# Designing a minibinder against an N-acetyltransferase domain

A surface that mixes exposed hydrophobic side chains with arginines poses a chemical problem: a binder must cover the nonpolar patches without leaving the nearby charges cut off from water and unpaired. The target here, an N-acetyltransferase domain-containing protein from Pseudomonadota, presented such a site. Structures and binding outcomes alike were in silico predictions from a model, not measurements.

Target sequence: MTGIQCLITPAWTPDVAHTLHPLDDEAAFAASFALMQQLRPHLSCPERYVAQLTRQTQQGYRLLGARDAERIVGLAGYRLQENLIYGRFVYIDDLVVTPDLQRSGLGAQLLDTVRAEALRLGCDHLVLDTGLHNALAQRFYFRCGLLSRGIHFCEDLRP

Starting binder: SRERDERARQLQEELADKVLDGDPSPEEVGSLFRQAADDPENVAMMALIYVNARAYKAEQAQQ

Predicted complex (target, then binder):
Amino acid sequence: MTGIQCLITPAWTPDVAHTLHPLDDEAAFAASFALMQQLRPHLSCPERYVAQLTRQTQQGYRLLGARDAERIVGLAGYRLQENLIYGRFVYIDDLVVTPDLQRSGLGAQLLDTVRAEALRLGCDHLVLDTGLHNALAQRFYFRCGLLSRGIHFCEDLRP
Amino acid sequence: SRERDERARQLQEELADKVLDGDPSPEEVGSLFRQAADDPENVAMMALIYVNARAYKAEQAQQ
Repeated sequence: MTGIQCLITPAWTPDVAHTLHPLDDEAAFAASFALMQQLRPHLSCPERYVAQLTRQTQQGYRLLGARDAERIVGLAGYRLQENLIYGRFVYIDDLVVTPDLQRSGLGAQLLDTVRAEALRLGCDHLVLDTGLHNALAQRFYFRCGLLSRGIHFCEDLRP
Repeated sequence: SRERDERARQLQEELADKVLDGDPSPEEVGSLFRQAADDPENVAMMALIYVNARAYKAEQAQQ
């Protein structure tokens, strides 16, 4: 299963707009673990997660968080990239909203904020992938203005 | 073009909405595919969207 569980956007009117902040230190990464684990259930160790995000940040990964009081209720992880297909672009690696807020428009708010940052950085494209079986996530992305253009292929190279 | 891409996106959205929120007739589905007929790449993506949305609904009906 999983990718995004926010099913109501892009015509959303937010019930409550959340303040969005960069999460850019180890304490903030640690605070994000429980919610990211909902998107990535294989994550089992907060310390390895924090170390991995620290490494990813060295390679251009950025994490955007939404808070409701002290609780992190939404996350968008993204990277500035460049290739011959898209030129300069932002790739969204992670997008997740806590289940109790998935119909609140927060997913669209997170996506819109990442889009605005991509525009500020001079990017030509905003890109992501979601699974073929994730029909609700696909609809969310269509409603947010994204077009499905291709099929993702992968090979597991582990021994 | 941007105009072609936005038309394609709207058709992808409408197809997903109709299948996920309803039970579209073969004529309703066919009409959407006919609207995309001049865009073979979009026809291919719409076919995948359709099949996967149908599979999702069938899976929900088994609950």

The binder had 63 residues and met the target with helices 1 and 3. Every residue numbered above 130 belonged to the target. Each variant was built on the running best and compared with it.

## Around Phe142 and the target's arginines

Ile49→Thr left the calculation essentially indifferent. Both side chains rested against the target's Phe142, suggesting that a smaller, more polar β-branched residue could serve there. The starting design remained the running best.

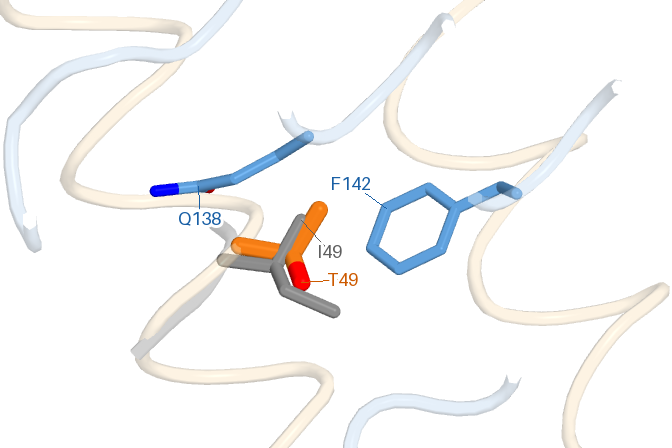
Ile49→Thr, with the old side chain in gray, the new one in orange, and the target's Gln138 and Phe142 in blue. Dashes in these pictures mark polar contacts in a single prediction; some don't hold up in repeat predictions, and the text doesn't count them.

Gln12→Glu with Glu13→Asp was disfavored by the calculation. Glu12 kept the hydrogen bond to the Ser148 backbone and also bonded to that serine's side chain, but lost the packing against Leu147 and Ser148. The shorter Asp13 still met Phe142 but no longer reached Arg143. Reduced packing at either position may have been responsible.

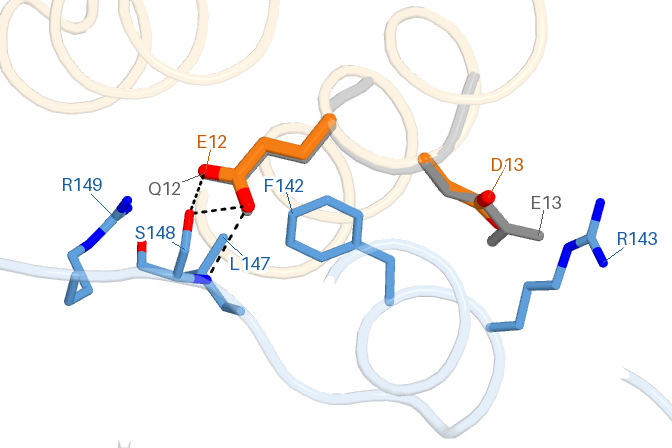
Gln12→Glu and Glu13→Asp beside the target's Phe142, Arg143, Leu147 and Ser148.

Glu13→Lys together with Asp21→Asn was strongly disfavored. Glu13 had lain against Phe142 and Arg143, while Asp21 had formed salt bridges with Arg139 and Arg143. The variant could not be placed reliably on the target, so its contacts were unknown. Removing acids and adding a positive charge beside arginines plausibly spoiled the electrostatic match.

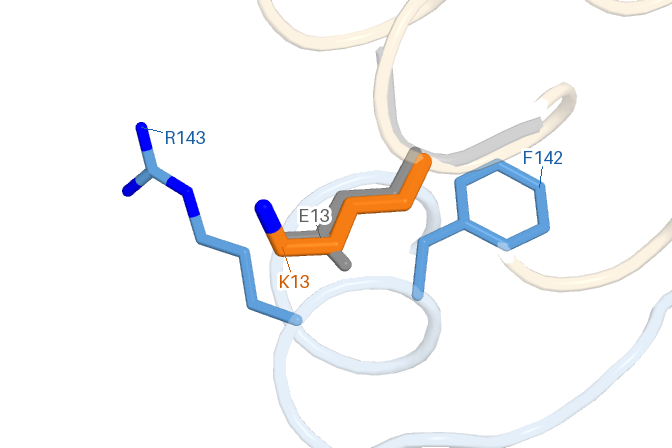
Glu13→Lys with the target's Phe142 and Arg143.

Ala8→Met was neither favored nor disfavored. Methionine settled against Leu147, which alanine had only grazed, but the binder's Asp5 lost its contact with that leucine. The gain and loss may have cancelled.

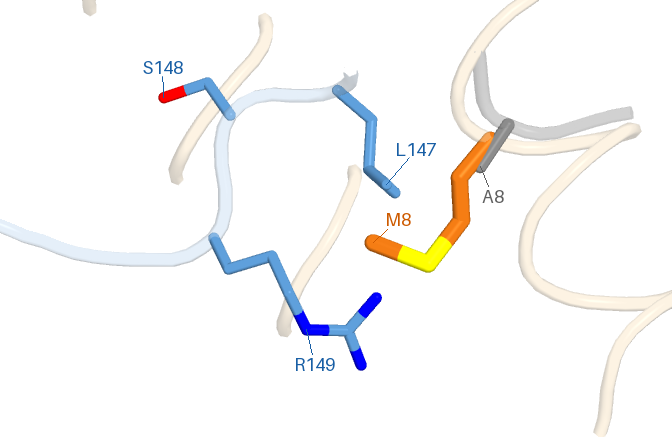
Ala8→Met near the target's Leu147, Ser148 and Arg149.

When Asp21→Gln was tried alone, the calculation disfavored it. The salt bridges to Arg139 and Arg143 gave way to glancing contact. An amide can form hydrogen bonds but not ion pairs, so the result pointed to a role for the negative charge.

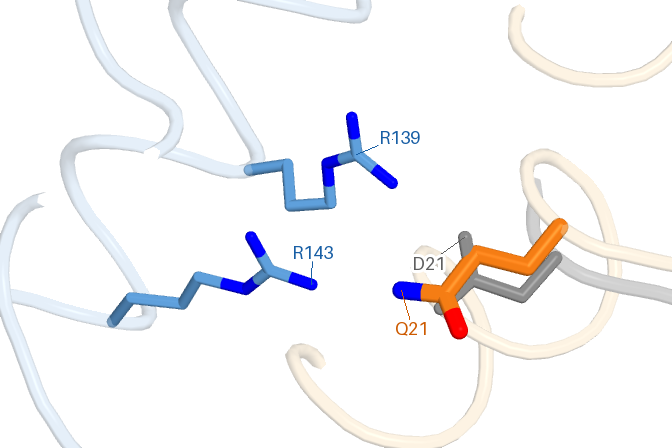
Asp21→Gln opposite the target's Arg139 and Arg143.

## Helix 3 and the stretch from Leu132 to Leu136

Ile49→Leu combined with Tyr56→Glu was favored by the calculation and became the running best. Leu49 stayed on Phe142. Tyrosine had covered Ala135 and Leu136, whereas Glu56 touched Ala135 and hydrogen-bonded to its backbone. The binder's Leu48, meanwhile, lost contact with Ile151. A carboxylate may suit this spot near the start of a target helix, where backbone amides often lack partners, but neither substitution could be credited alone.

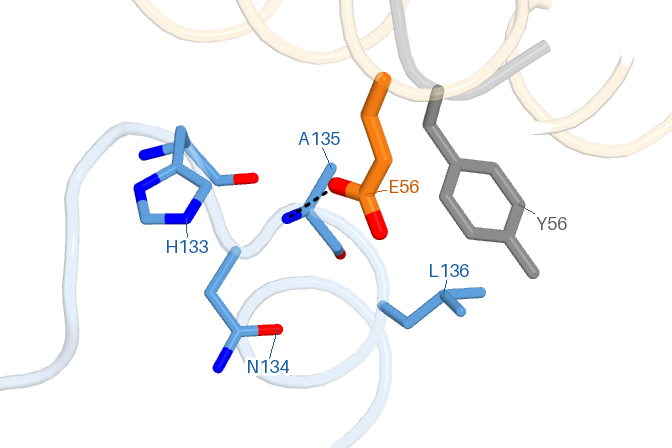
Tyr56→Glu alongside the target's His133, Asn134, Ala135 and Leu136.

Asn52→Ala came next, and it too was favored and carried forward. Asparagine had contacted Leu132 and hydrogen-bonded to its backbone; alanine sat against His133 instead. Leu49 gained contact with Qln138's side of the site, and Glu56 moved onto Leu136, giving up its packing and hydrogen bond at Ala135. The smaller residue may have let helix 3 settle into a fit worth more than the lost hydrogen bonds.

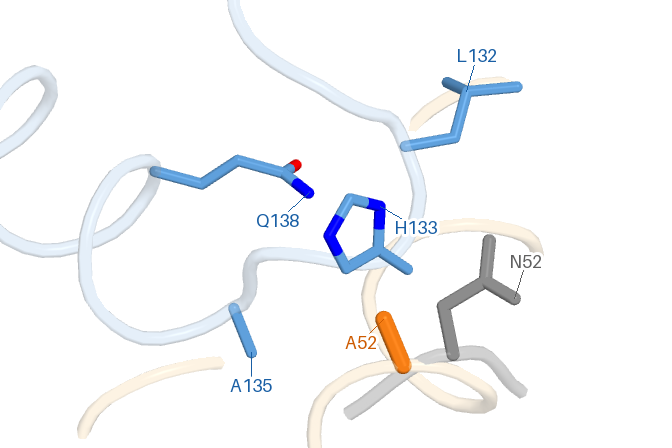
Asn52→Ala among the target's Leu132, His133, Ala135 and Gln138.

## The contact face of helix 1

For Glu13→Leu with Glu59→Gln, the calculation favored the variant, and both substitutions entered the running best. Leu13 lay against Phe142 and Arg143, as glutamate had, although Asp21 lost its salt bridge to Arg143. Position 59 had no lasting contact with the target before or after. Leucine plausibly made a better partner for an aromatic ring and an arginine's aliphatic stem, but an effect of removing the charge at 59 could not be excluded.

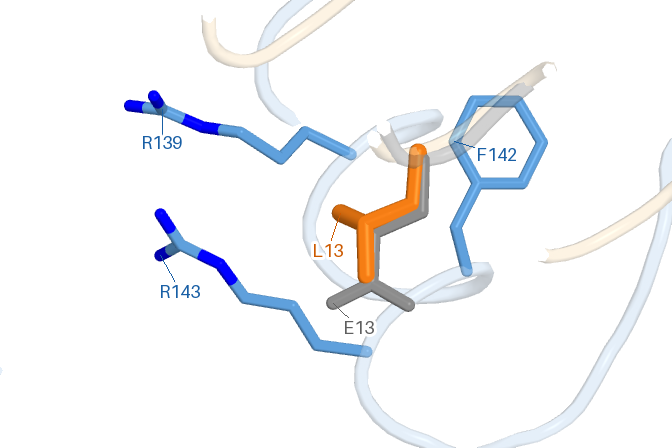
Glu13→Leu beside the target's Arg139, Phe142 and Arg143.

Ala8→Phe plus Asp17→Glu was disfavored. Despite its size, Phe8 only brushed Leu147, just as alanine had. Glu17 preserved the salt bridges with Arg139 and Arg143 and added packing against Arg139. These contacts did not explain the decline.

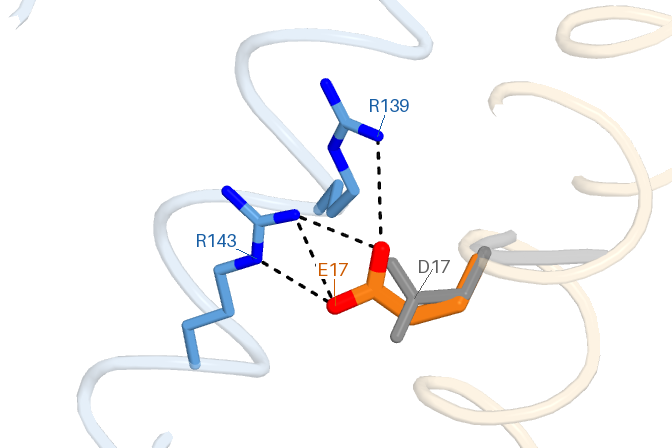
Asp17→Glu with the target's Arg139 and Arg143.

The pairing of Asp5→Glu and Ala16→Leu was heavily disfavored by the calculation. Glu5 retained the Leu147 contact and the Arg149 salt bridge. Leu16 reached Gln138 in addition to alanine's partners, Arg139 and Phe142, but packing disappeared elsewhere: Gln12 with Ser148, Met45 with Arg149, and Leu49 with Gln138. Bulk in the middle of the interface may have wedged the surfaces apart, though Glu5 could also have contributed.

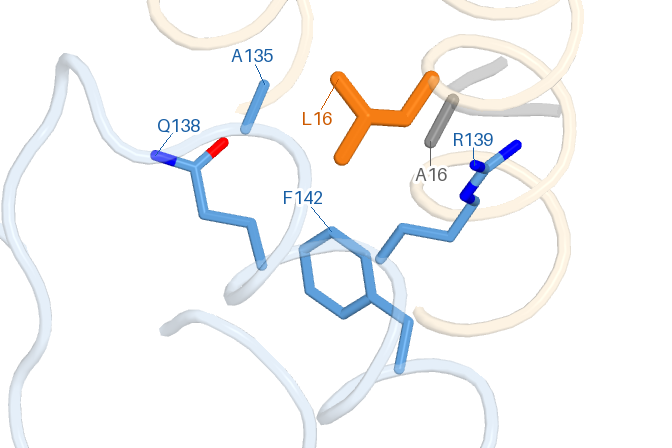
Ala16→Leu among the target's Ala135, Gln138, Arg139 and Phe142.

## The flanks at Leu136 and Arg149

Glu56→Trp was disfavored. The indole contacted Leu136, as glutamate had, and found no new partner. Its larger nonpolar surface apparently did not make up for the missing carboxylate.

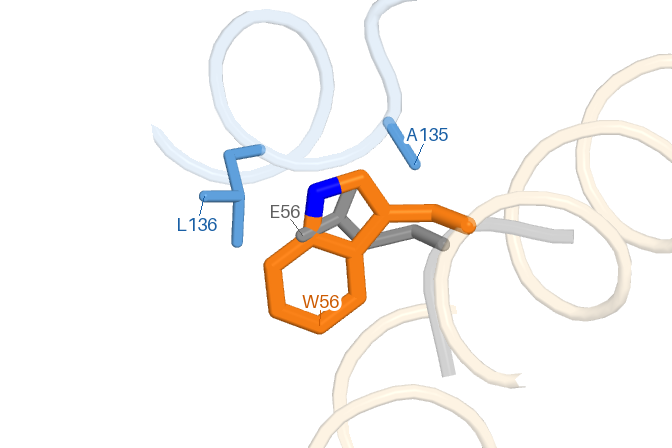
Glu56→Trp next to the target's Ala135 and Leu136.

Asp17→Trp and Met45→Glu gave a variant that the calculation strongly disfavored. No trustworthy bound arrangement emerged, leaving only the old contacts as clues. Tryptophan could not reproduce the salt bridges of Asp17 to Arg139 and Arg143, and glutamate put a charge where methionine had lain across Ser148, Arg149 and Gly150. Either change might have been costly.

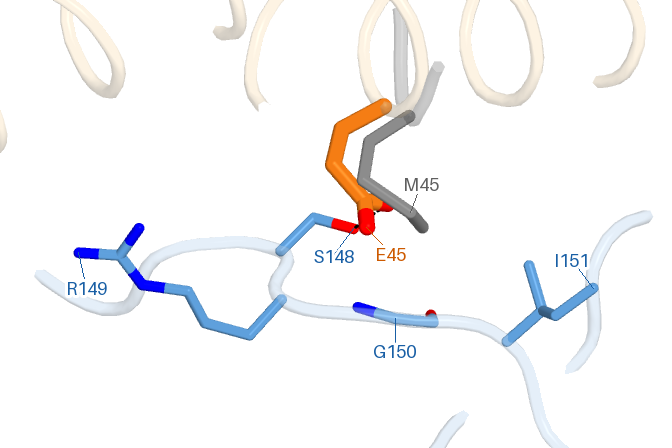
Met45→Glu along the target's Ser148, Arg149, Gly150 and Ile151.

Given Glu56→Gln, the calculation disfavored the change. Glutamine kept the Leu136 contact and even added hydrogen bonds to the backbones of Ala135 and Leu136, so the contacts offered no explanation. Because both a similarly sized amide and a large aromatic fell short of glutamate, charge seemed the likeliest difference, perhaps through longer-range attraction to this arginine-rich site.

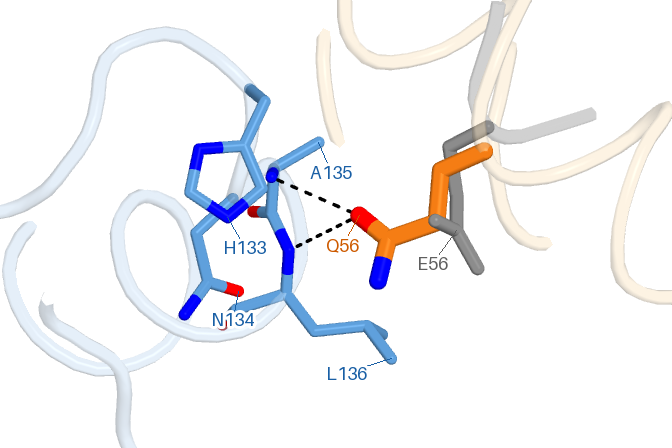
Glu56→Gln near the target's His133, Asn134, Ala135 and Leu136.

Asp5→Glu, this time with Leu13→Ala, was disfavored by a wide margin. Glu5 again kept aspartate's contacts, while Ala13 touched Phe142 but no longer Arg143. Salt bridges gained between Asp21 and Arg143 and between Glu41 and Arg149 did not compensate. Lost nonpolar coverage at 13 was a reasonable explanation, but both variants containing Glu5 fared very poorly, so it also remained suspect.

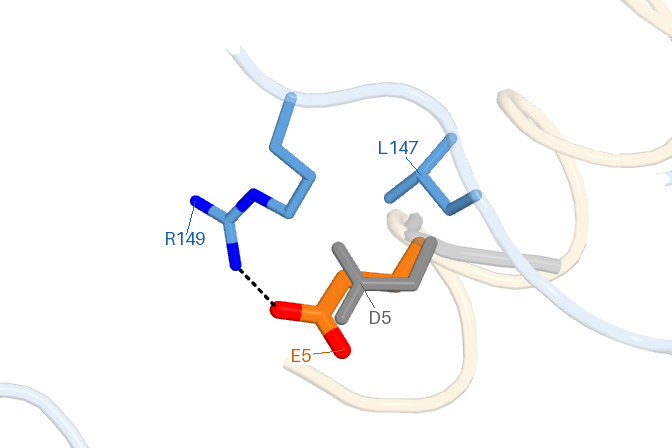
Asp5→Glu beside the target's Leu147 and Arg149.

Asp21→Leu accompanied by Glu56→Gly was also strongly disfavored. Leu21 exchanged the Arg139 salt bridge for packing against Ala135, Leu136 and Arg139, while Gly56 made no persistent contact. Leu20 came away from Leu136, Leu49 left Gln138, and Ala52 shifted from His133 to Leu132. Losing both acids probably hurt, and glycine may also have loosened helix 3.

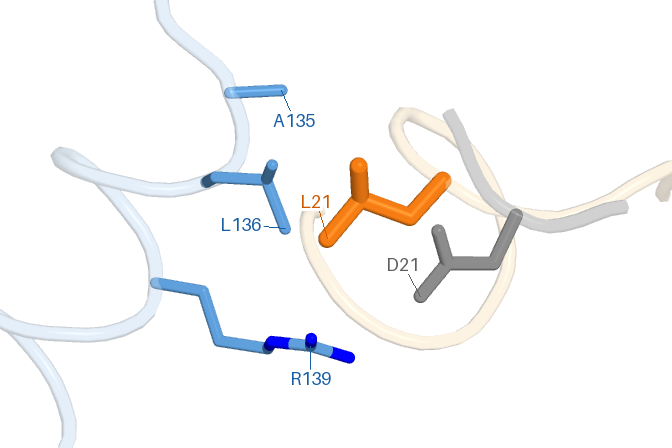
Asp21→Leu with the target's Ala135, Leu136 and Arg139, the old binder superimposed on the new pose.

## Between Gln138 and Phe142

Leu49→Met was sharply disfavored by the calculation. Methionine kept the Phe142 contact but lost Gln138, and a salt bridge gained between Glu41 and Arg149 did not rescue the variant. Branched leucine may have fitted this space better than a flexible, unbranched chain. Threonine's earlier acceptance in place of isoleucine, though in different surroundings, also suggested that hydrophobicity alone did not govern this position.

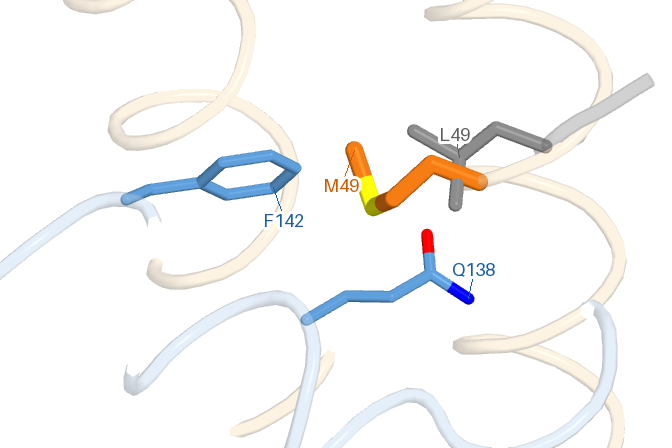
Leu49→Met with the target's Gln138 and Phe142.

## The whole interface

The overall best design carried Glu13→Leu, Ile49→Leu, Asn52→Ala, Tyr56→Glu and Glu59→Gln. The calculation strongly favored it over the start, and its interface was predicted with confidence.

Final binder: SRERDERARQLQLELADKVLDGDPSPEEVGSLFRQAADDPENVAMMALLYVAARAEKAQQAQQ

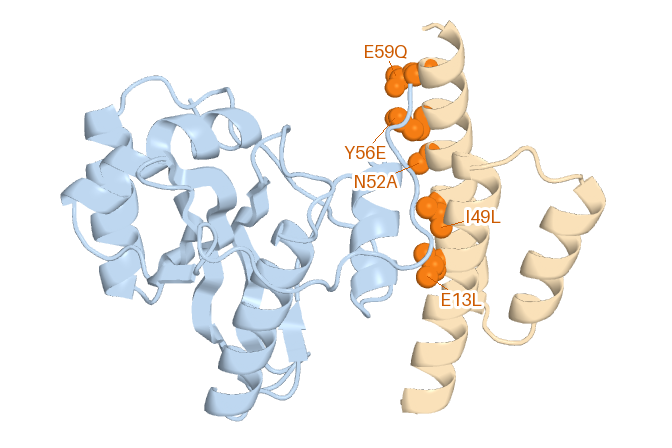
The final complex, with the target in pale blue, the binder in pale orange, and side chains that differ from the start as orange spheres.

The predictions favored a closely fitted nonpolar center around the target's Phe142: leucines at binder positions 13 and 49, with small alanines at 16 and, toward His133, at 52. Around this center they favored acids, with Asp17 paired to Arg139 and Arg143, Asp21 to Arg139, and Asp5 to Arg149, and with Glu56 beside Leu136. Gln12 supplied a hydrogen bond to the Ser148 backbone, and Met45 covered Ser148 through Gly150. Arg9, bonded to the Phe142 backbone, and Leu20, against Ala135, Leu136 and Arg139, also carried the modelled interface but were never varied.

On the evidence of single substitutions, the changes to avoid were neutral replacements at 21 or 56 and methionine at 49. Paired substitutions cautioned, less conclusively, against bulk at 16, lysine or a short side chain at 13, longer acids at 5 or 17, tryptophan at 17, and acids at 12 or 45. Throughout, the predictions appeared to favor close fit and complementary charge over simply adding hydrogen bonds or bulk.